# Editing a minibinder against Cas2

The target is the CRISPR-associated endoribonuclease Cas2 from Spirochaetota.

Target sequence: MFISVVYDVVSTDSKKKISDVLKQFGLKKIMDTLYESYDFPVGKLGNLKKDISNELDMDDKLRIYQYPLESKFKVSYIEEKKWKRLSVEI

Starting binder: MTPEEQLEKDFNKVIEAAKEARKDPAGYKELRQAQIALVKSERAVAKEKKGPVKLAVGEGRTIIELPNPFLSQ

Computed backbone of the complex, before any changes:
Amino acid sequence: MFISVVYDVVSTDSKKKISDVLKQFGLKKIMDTLYESYDFPVGKLGNLKKDISNELDMDDKLRIYQYPLESKFKVSYIEEKKWKRLSVEI
Amino acid sequence: MTPEEQLEKDFNKVIEAAKEARKDPAGYKELRQAQIALVKSERAVAKEKKGPVKLAVGEGRTIIELPNPFLSQ
């Protein structure tokens, strides 16, 4: 699937850790705080989310955009270290 | 145009670019540019320190409430 990850993290330590997690999952850096993958394995999305939440602080923000492969645009986002999700029929 | 209006436009542009890239992989460059523009619009809204933003998205103009991931530094 095509996904992109965008984040706003405060500490330099969290920035490094998030960058390392995203690279480990094969995402490529496009600009500061924006990574993407055109061919991300759907079965790894749960593991990516878990590893992200482990490295973020309570004030950190992050989103995963899942671009439509069927008819839905999905956004996973984290606030206060809790994952939330939006799904939009397009 | 307000930052929120620009954000809505950029969000919809990413959705449309993703649809086209699914049909033709040559469109991935345009999708990447649209995503970069979206990130810039999100940061612009965050500078105004506003809470969640309501966006009309997709052809049906569905209203979603998107939390701003880039609160002010």

All structures and outcomes here are computed predictions, untested by experiment.

Design 1. The starting binder is the first baseline, and it receives E42L and L66M. Its Glu42, in helix 2, forms a salt bridge with target Arg63 and hydrogen-bonds to target Tyr65, while Leu66, in strand 2, rests against the same arginine. The edits are predicted to destabilize the complex and are dropped. No reliable binding pose emerges, perhaps because leucine can replace neither polar bond.

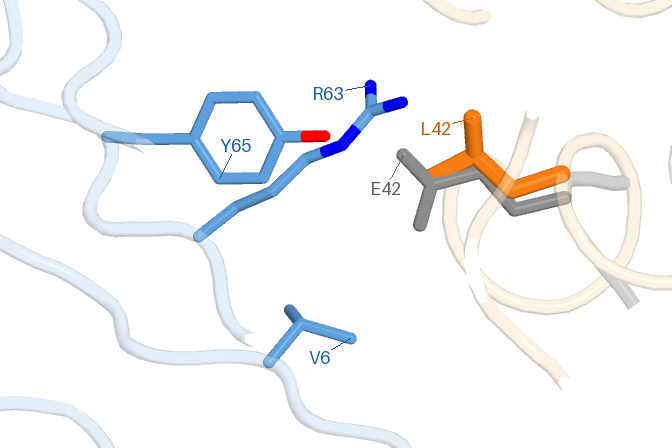
E42L near target Val6, Arg63 and Tyr65, with the old side chain gray, the new one orange and target residues blue. Only one of the repeated predictions is pictured each time, with dashes for its possible hydrogen bonds; only those that persist from model to model count as bonds in the text.

Design 2. R32E is paired with E42L. Binder Arg32, in helix 2, touches target Ile30, forms a salt bridge with Glu36 and hydrogen-bonds to Tyr38. The variant is predicted to lower affinity and is discarded. Its placement is again uncertain. Both salt bridges are removed, and the new glutamate would probably repel target Glu36.

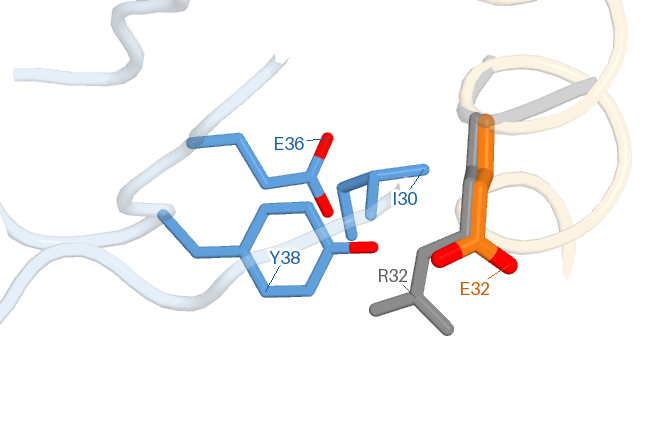
R32E near target Ile30, Glu36 and Tyr38.

Design 3. V14I and K19A alter helix 1, where Val14 touches target Tyr67 and Lys19 touches target Ile90. The binder is expected to stick about as tightly as before, so the baseline stays. Ile14 additionally reaches target Phe73, while Ala19 has no lasting contact. The changes may offset each other, or both may matter little.

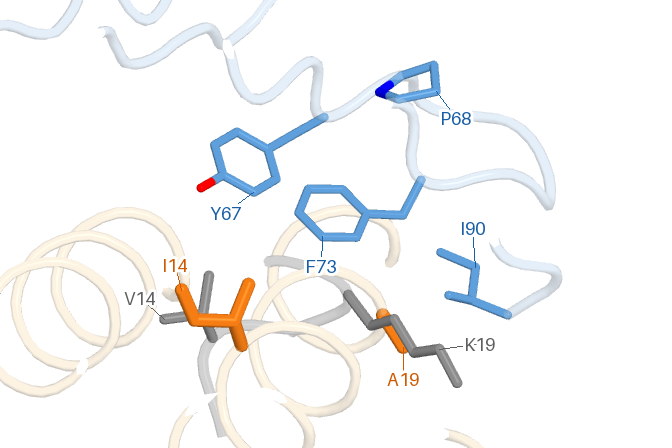
V14I and K19A near target Tyr67, Pro68, Phe73 and Ile90.

Design 4. A18R and K19E accompany E42L. In helix 1, Ala18 lies against target Tyr67 and Pro68, and Lys19 against target Ile90. The variant is predicted to associate far less readily than the baseline and is dropped. There is no dependable pose to inspect. Placing charged arginine against a largely nonpolar patch may compound the loss of binder Glu42.

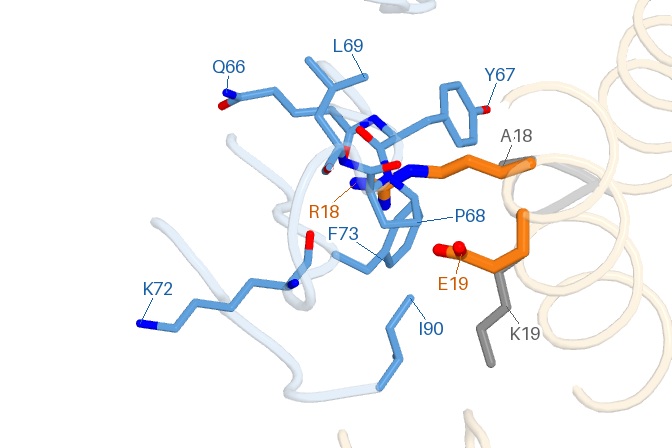
A18R and K19E, overlaid on the baseline's pose, near target Tyr67, Pro68, Phe73 and Ile90.

Design 5. Y28G removes a helix 2 ring that leans on target Tyr38. The computed effect on binding is roughly neutral, and the baseline stays. Gly28 only grazes that tyrosine, while binder Gln35 gains a hydrogen bond to target Glu36 and binder Leu71 meets target Asp8. The ring appears dispensable.

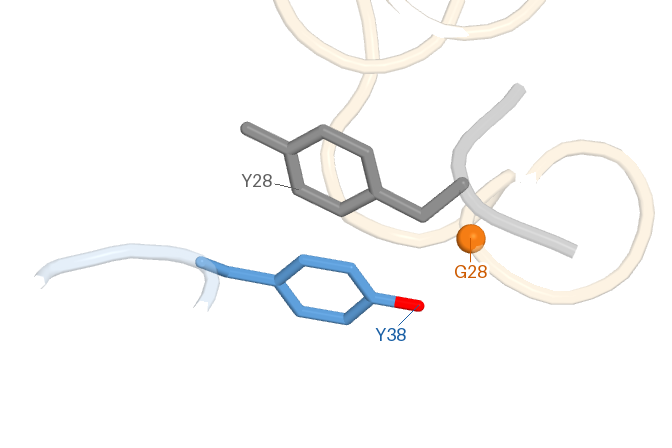
Y28G near target Tyr38.

Design 6. Y28R comes with Q35F. Binder Tyr28 touches target Tyr38, while Gln35, also in helix 2, hydrogen-bonds to target Ser4 and Tyr67 and touches Leu34. The modelled complex is about as stable as before, so neither edit is kept. Arg28 holds target Tyr38 and adds a backbone hydrogen bond, and Phe35 sits against target Phe2, Ser4 and Tyr65. Nonpolar packing may compensate for the glutamine's bonds.

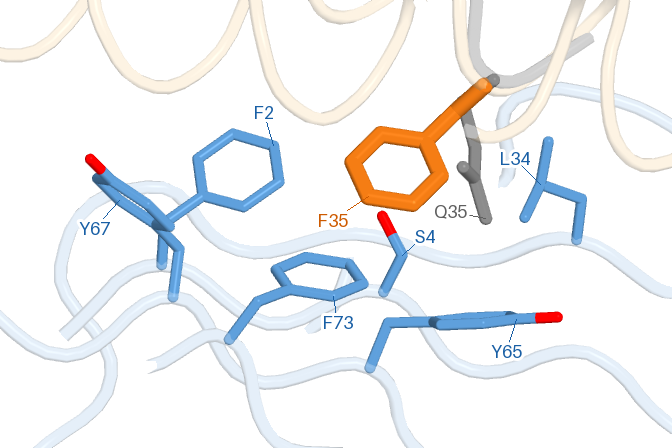
Q35F near target Phe2, Ser4, Leu34, Tyr65 and Tyr67.

Design 7. A18Y and P69Y enlarge Ala18, beside target Tyr67 and Pro68, and Pro69, which meets target Arg63 from the binder's C-terminal loop. The pair is predicted to enhance affinity and becomes the baseline. Tyr18 extends to target Ile90 and hydrogen-bonds to the backbone of target Pro68. Tyr69 covers target Lys61, Leu62 and Arg63, bonding to the arginine's backbone. Both probably fill unused space, though their contributions cannot be separated.

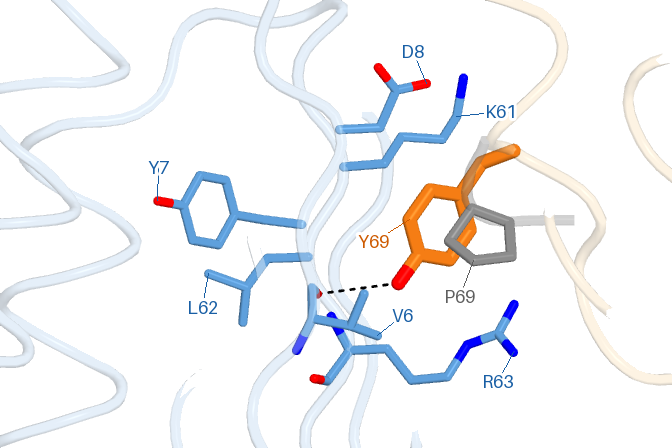
P69Y near target Val6, Lys61, Leu62 and Arg63.

Design 8. Q35M, I36V and L71K are combined. Binder Gln35 touches target Ser4, Leu34 and Tyr65 and hydrogen-bonds to Tyr67. Binder Ile36, in helix 2, covers target Ile30 and Met31, and the loop's Leu71 brushes target Asp8. The binder is expected to stick less tightly, and the edits are dropped. Met35 lies against target Ser4, Tyr65 and Tyr67, and Lys71's backbone bonds to target Asp8. The shorter Val36 loses target Ile30, a plausible cost.

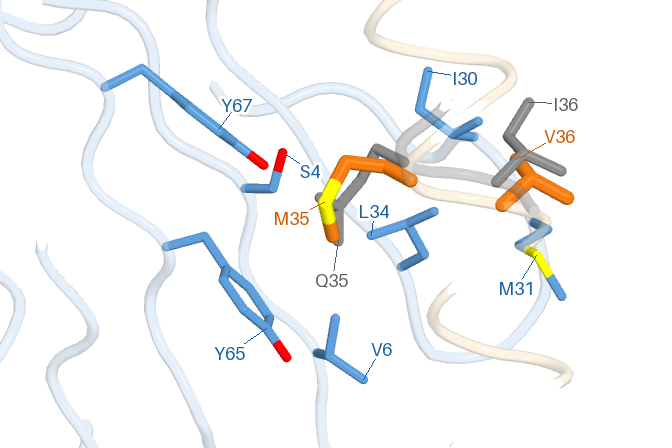
Q35M and I36V near target Ile30, Met31, Tyr65 and Tyr67.

Design 9. The edits are A21Y, Y28R and Y69L. Ala21, in helix 1, has no stable partner, Tyr28 touches target Phe2 and Tyr38, and Tyr69 covers target Lys61 through Arg63. The variant is predicted to associate more readily and becomes the baseline. Tyr21 reaches target Phe2, while Arg28 retains only target Tyr38. Leu69 gives up a hydrogen bond but adds target Val6, and binder Asn68 bonds through its backbone to target Lys61. Broader hydrophobic packing may explain the gain.

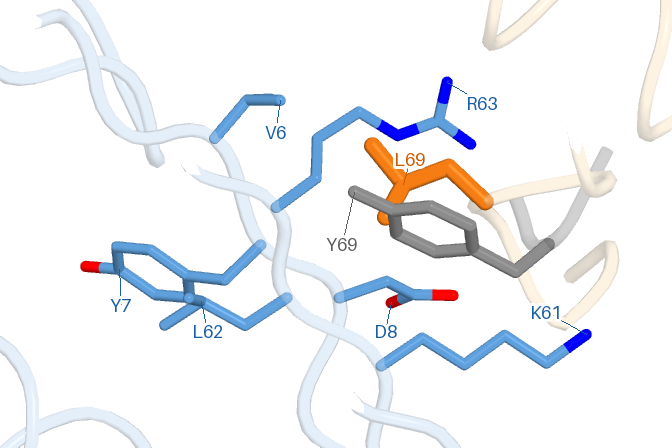
Y69L near target Val6, Lys61, Leu62 and Arg63.

Design 10. L71K is made alone. Leu71 now rests on target Asp8 and bonds to it through its own backbone. The computed effect on binding is favorable, and the edit joins the baseline. Lys71 keeps that bond, touches target Val10 and Asp59, and hydrogen-bonds to the latter's backbone. A long, positive side chain likely suits this acidic corner, suggesting that design 8's setback arose from its other edits or its different baseline.

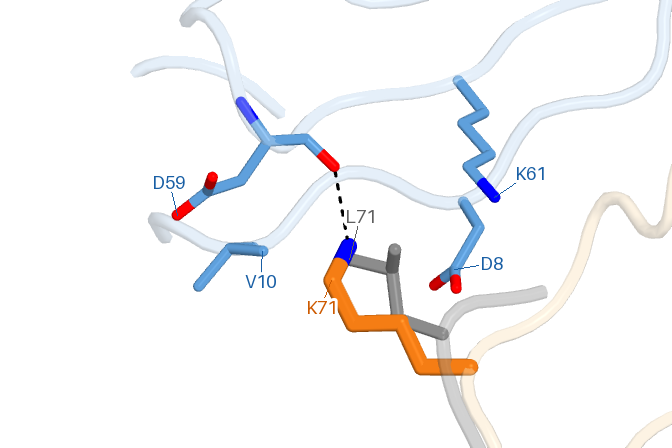
L71K near target Asp8, Val10 and Asp59.

Design 11. R43L and F70Y replace helix 2's Arg43, which hydrogen-bonds to target Thr33, and the loop's Phe70, which touches target Asp8. They are predicted to destabilize the complex greatly and are discarded. Leu43 finds no partner. Tyr70 leaves target Asp8 and bonds through its backbone to target Lys61, while binder Leu69 loses target Tyr7 and Leu62. The missing polar anchor, the disturbed loop or both could be responsible.

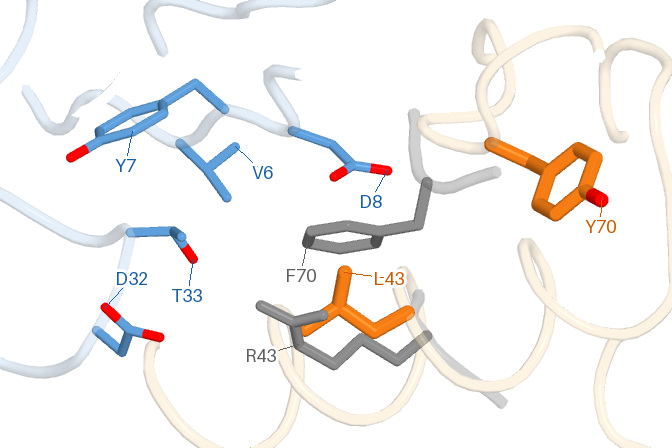
F70Y and R43L near target Asp8, Asp32 and Thr33.

Design 12. R28Q and L38Y alter helix 2, where Arg28 touches target Tyr38 and Leu38 touches target Tyr65. The variant is predicted to lower affinity and is dropped. Gln28 keeps its contact, and the binder's new Tyr38 hydrogen-bonds to target Tyr65. However, binder Phe11 and Glu42 lose their hold on that tyrosine, and Leu66 leaves target Arg63. The larger ring may crowd its neighbors.

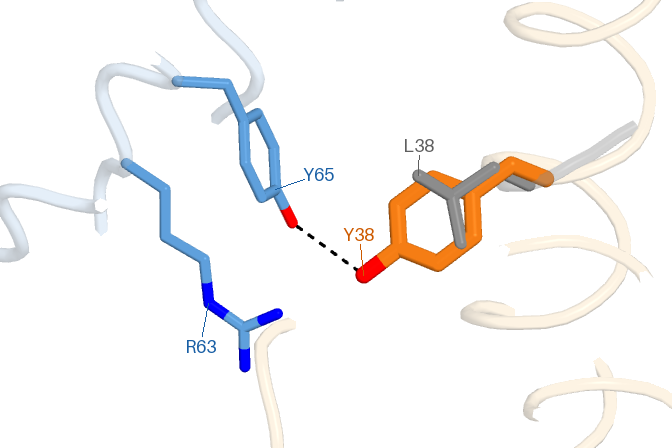
L38Y near target Arg63 and Tyr65.

Design 13. Q33D accompanies Q35M. In helix 2, Gln33 has no lasting contact, while Gln35 now touches target Phe2 and hydrogen-bonds to target Glu36. The binder is expected to stick more tightly, and both edits enter the baseline. Asp33 also lacks a partner, but Met35 settles against target Ser4, Tyr65 and Tyr67. Helix 1 rearranges its contacts, with Ile15 and Tyr18 gaining target Phe73. Flexible methionine plausibly suits the aromatic surface, although it is never tested alone and design 8 shows that it guarantees no gain.

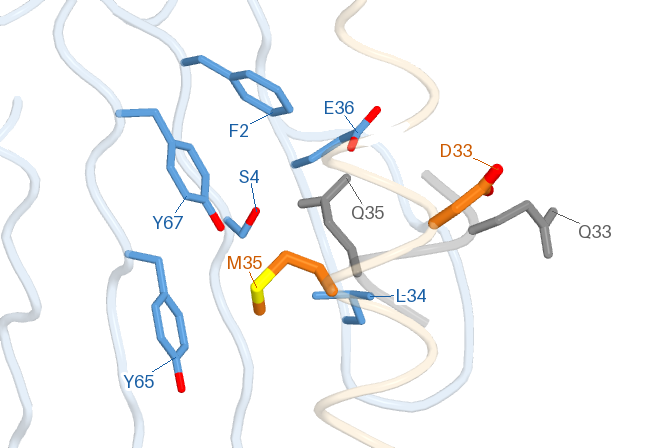
Q35M and Q33D near target Ser4, Glu36, Tyr65 and Tyr67.

Design 14. R22S shortens helix 1's Arg22, which hydrogen-bonds to the backbone of target Leu69. The variant is predicted to associate far less readily and is discarded. Ser22 makes no stable contact, and binder Tyr18 and Tyr21 lose target Phe73 and Tyr67, respectively. Arginine's reach probably fastens this end of the helix to the target loop.

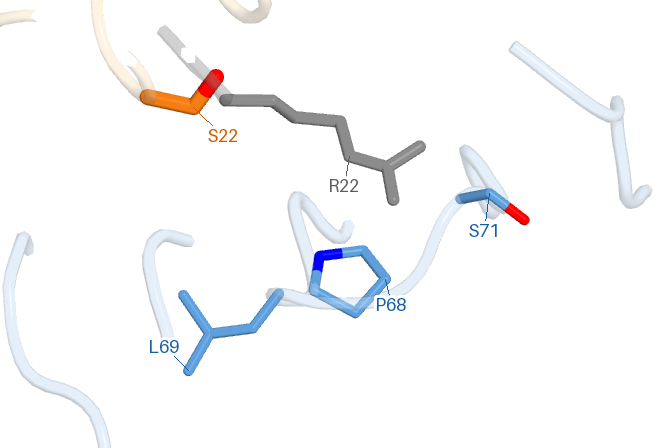
R22S near target Pro68, Leu69 and Ser71.

Design 15. G58A and E59D edit the loop between the binder's strands, where neither residue has a steady partner. The computed effect on binding is strongly unfavorable, so both are dropped. Ala58 skims target Val88 and Glu89, Asp59 stays unengaged, and helix 1 contacts shift as in design 14. The local contacts do not explain the loss, though the turn may need glycine's backbone freedom.

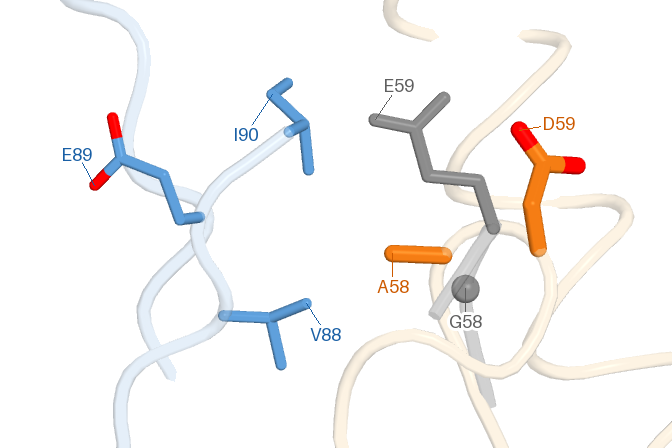
G58A and E59D near target Val88, Glu89 and Ile90.

Design 16. E42Q is paired with V57A. Glu42 forms its salt bridge with target Arg63, and Val57, in strand 1, grazes target Val88. The edits are predicted to destabilize the complex and are dropped. Ala57 sits against target Val88, but Gln42 makes only faint contact with the arginine. Glutamine keeps glutamate's shape without its charge, so this result and the E42L designs together suggest that the charge matters.

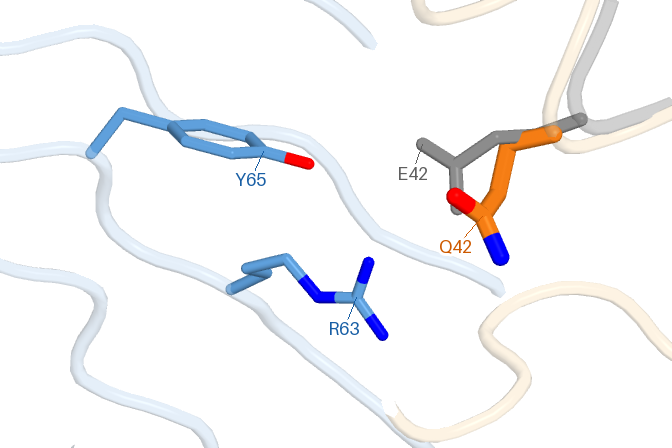
E42Q near target Arg63 and Tyr65.

Design 17. N68P and F70R alter the C-terminal loop, where Asn68's backbone bonds to target Lys61 and Phe70 touches target Asp8. The variant is predicted to lower affinity sharply and is discarded. Arg70 still touches the aspartate but forms no salt bridge, and Pro68 loses the backbone bond. Proline lacks an amide hydrogen and restricts the chain, which could spoil the loop's fit.

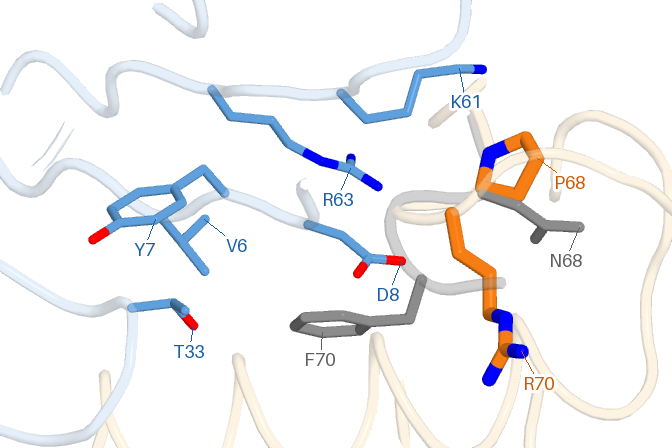
F70R and N68P near target Asp8, Lys61 and Arg63.

Design 18. R28L comes with T62K. Arg28 touches target Phe2 and Tyr38, while Thr62, in strand 2, brushes target Glu89. The binder is expected to stick less tightly, so the baseline stays. Leu28 keeps only target Phe2, Lys62 finds no partner, and binder Ile15 and Tyr18 lose target Phe73. Since glycine was tolerated at binder position 28, losing target Tyr38 is an unconvincing explanation by itself.

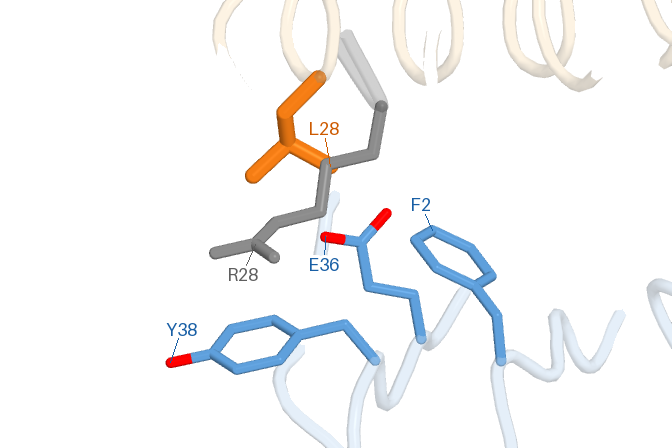
R28L near target Phe2, Glu36 and Tyr38.

Design 19. F11V, Y21W and K71E are combined. In helix 1, Phe11 touches target Val88, and Tyr21 spans target Phe2, Tyr67 and Leu69. Binder Lys71 engages target Asp8 and Val10 and now forms a salt bridge with Asp59. The variant is predicted to associate far less readily and is dropped. Val11 switches to target Phe73, Trp21 retains only target Phe2, and Glu71 abandons the acidic corner for target Lys61. Charge reversal and reduced packing may both contribute.

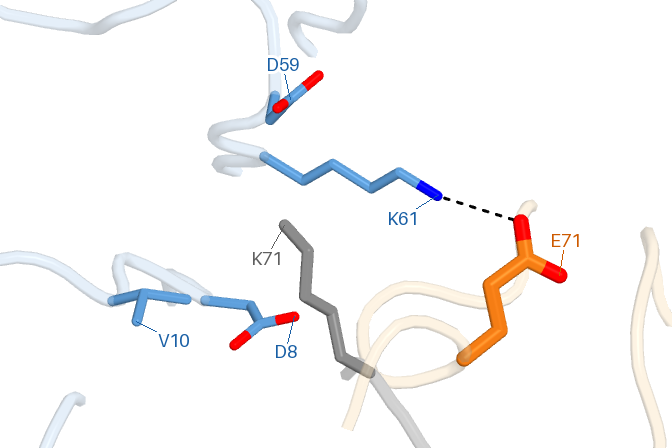
K71E near target Asp8, Val10, Asp59 and Lys61.

The best overall is design 13, with a confidently modelled interface and far better predicted binding than the start. It carries A18Y, A21Y, Y28R, Q33D, Q35M, P69L and L71K.

Final binder: MTPEEQLEKDFNKVIEAYKEYRKDPAGRKELRDAMIALVKSERAVAKEKKGPVKLAVGEGRTIIELPNLFKSQ

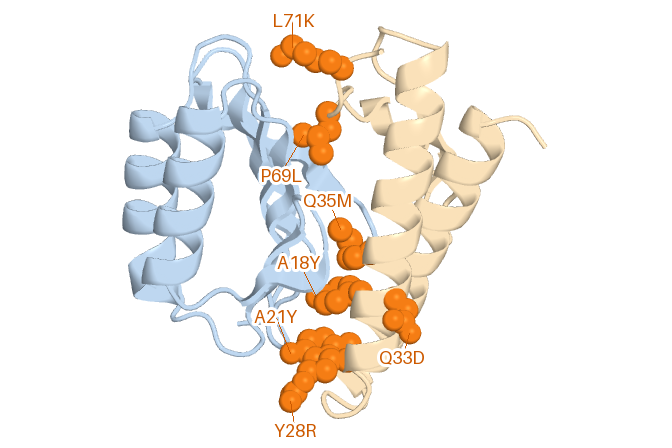
The final complex, with the target pale blue, the binder pale orange and side chains that differ from the start as orange spheres.

The predictions favor a binder that covers this target's exposed aromatic and hydrophobic residues. Tyrosines at binder positions 18 and 21 spread over target Phe2, Tyr67, Pro68 and Phe73. Along helix 2, Met35, Ile36, Leu38 and Val39 supply medium-sized nonpolar side chains, and in the C-terminal loop Leu69 fits against target Val6 and Leu62. Binder position 28 appears more tolerant.

Around that packing, the predictions favor long, charged side chains matched to their partners. The clearest evidence, from single edits, is for binder Arg22 reaching the backbone of target Leu69 and binder Lys71 beside target Asp8 and Asp59. Combined edits also support binder Glu42 opposite target Arg63, Arg32 opposite target Glu36, and Arg43 beside target Asp32 and Thr33.

The models argue against shortening, neutralizing or reversing these anchors. More tentatively, because the edits came in groups, they disfavor shrinking binder Ile36, enlarging Leu38, replacing Phe70, putting proline at position 68 or altering the Gly58 and Glu59 loop.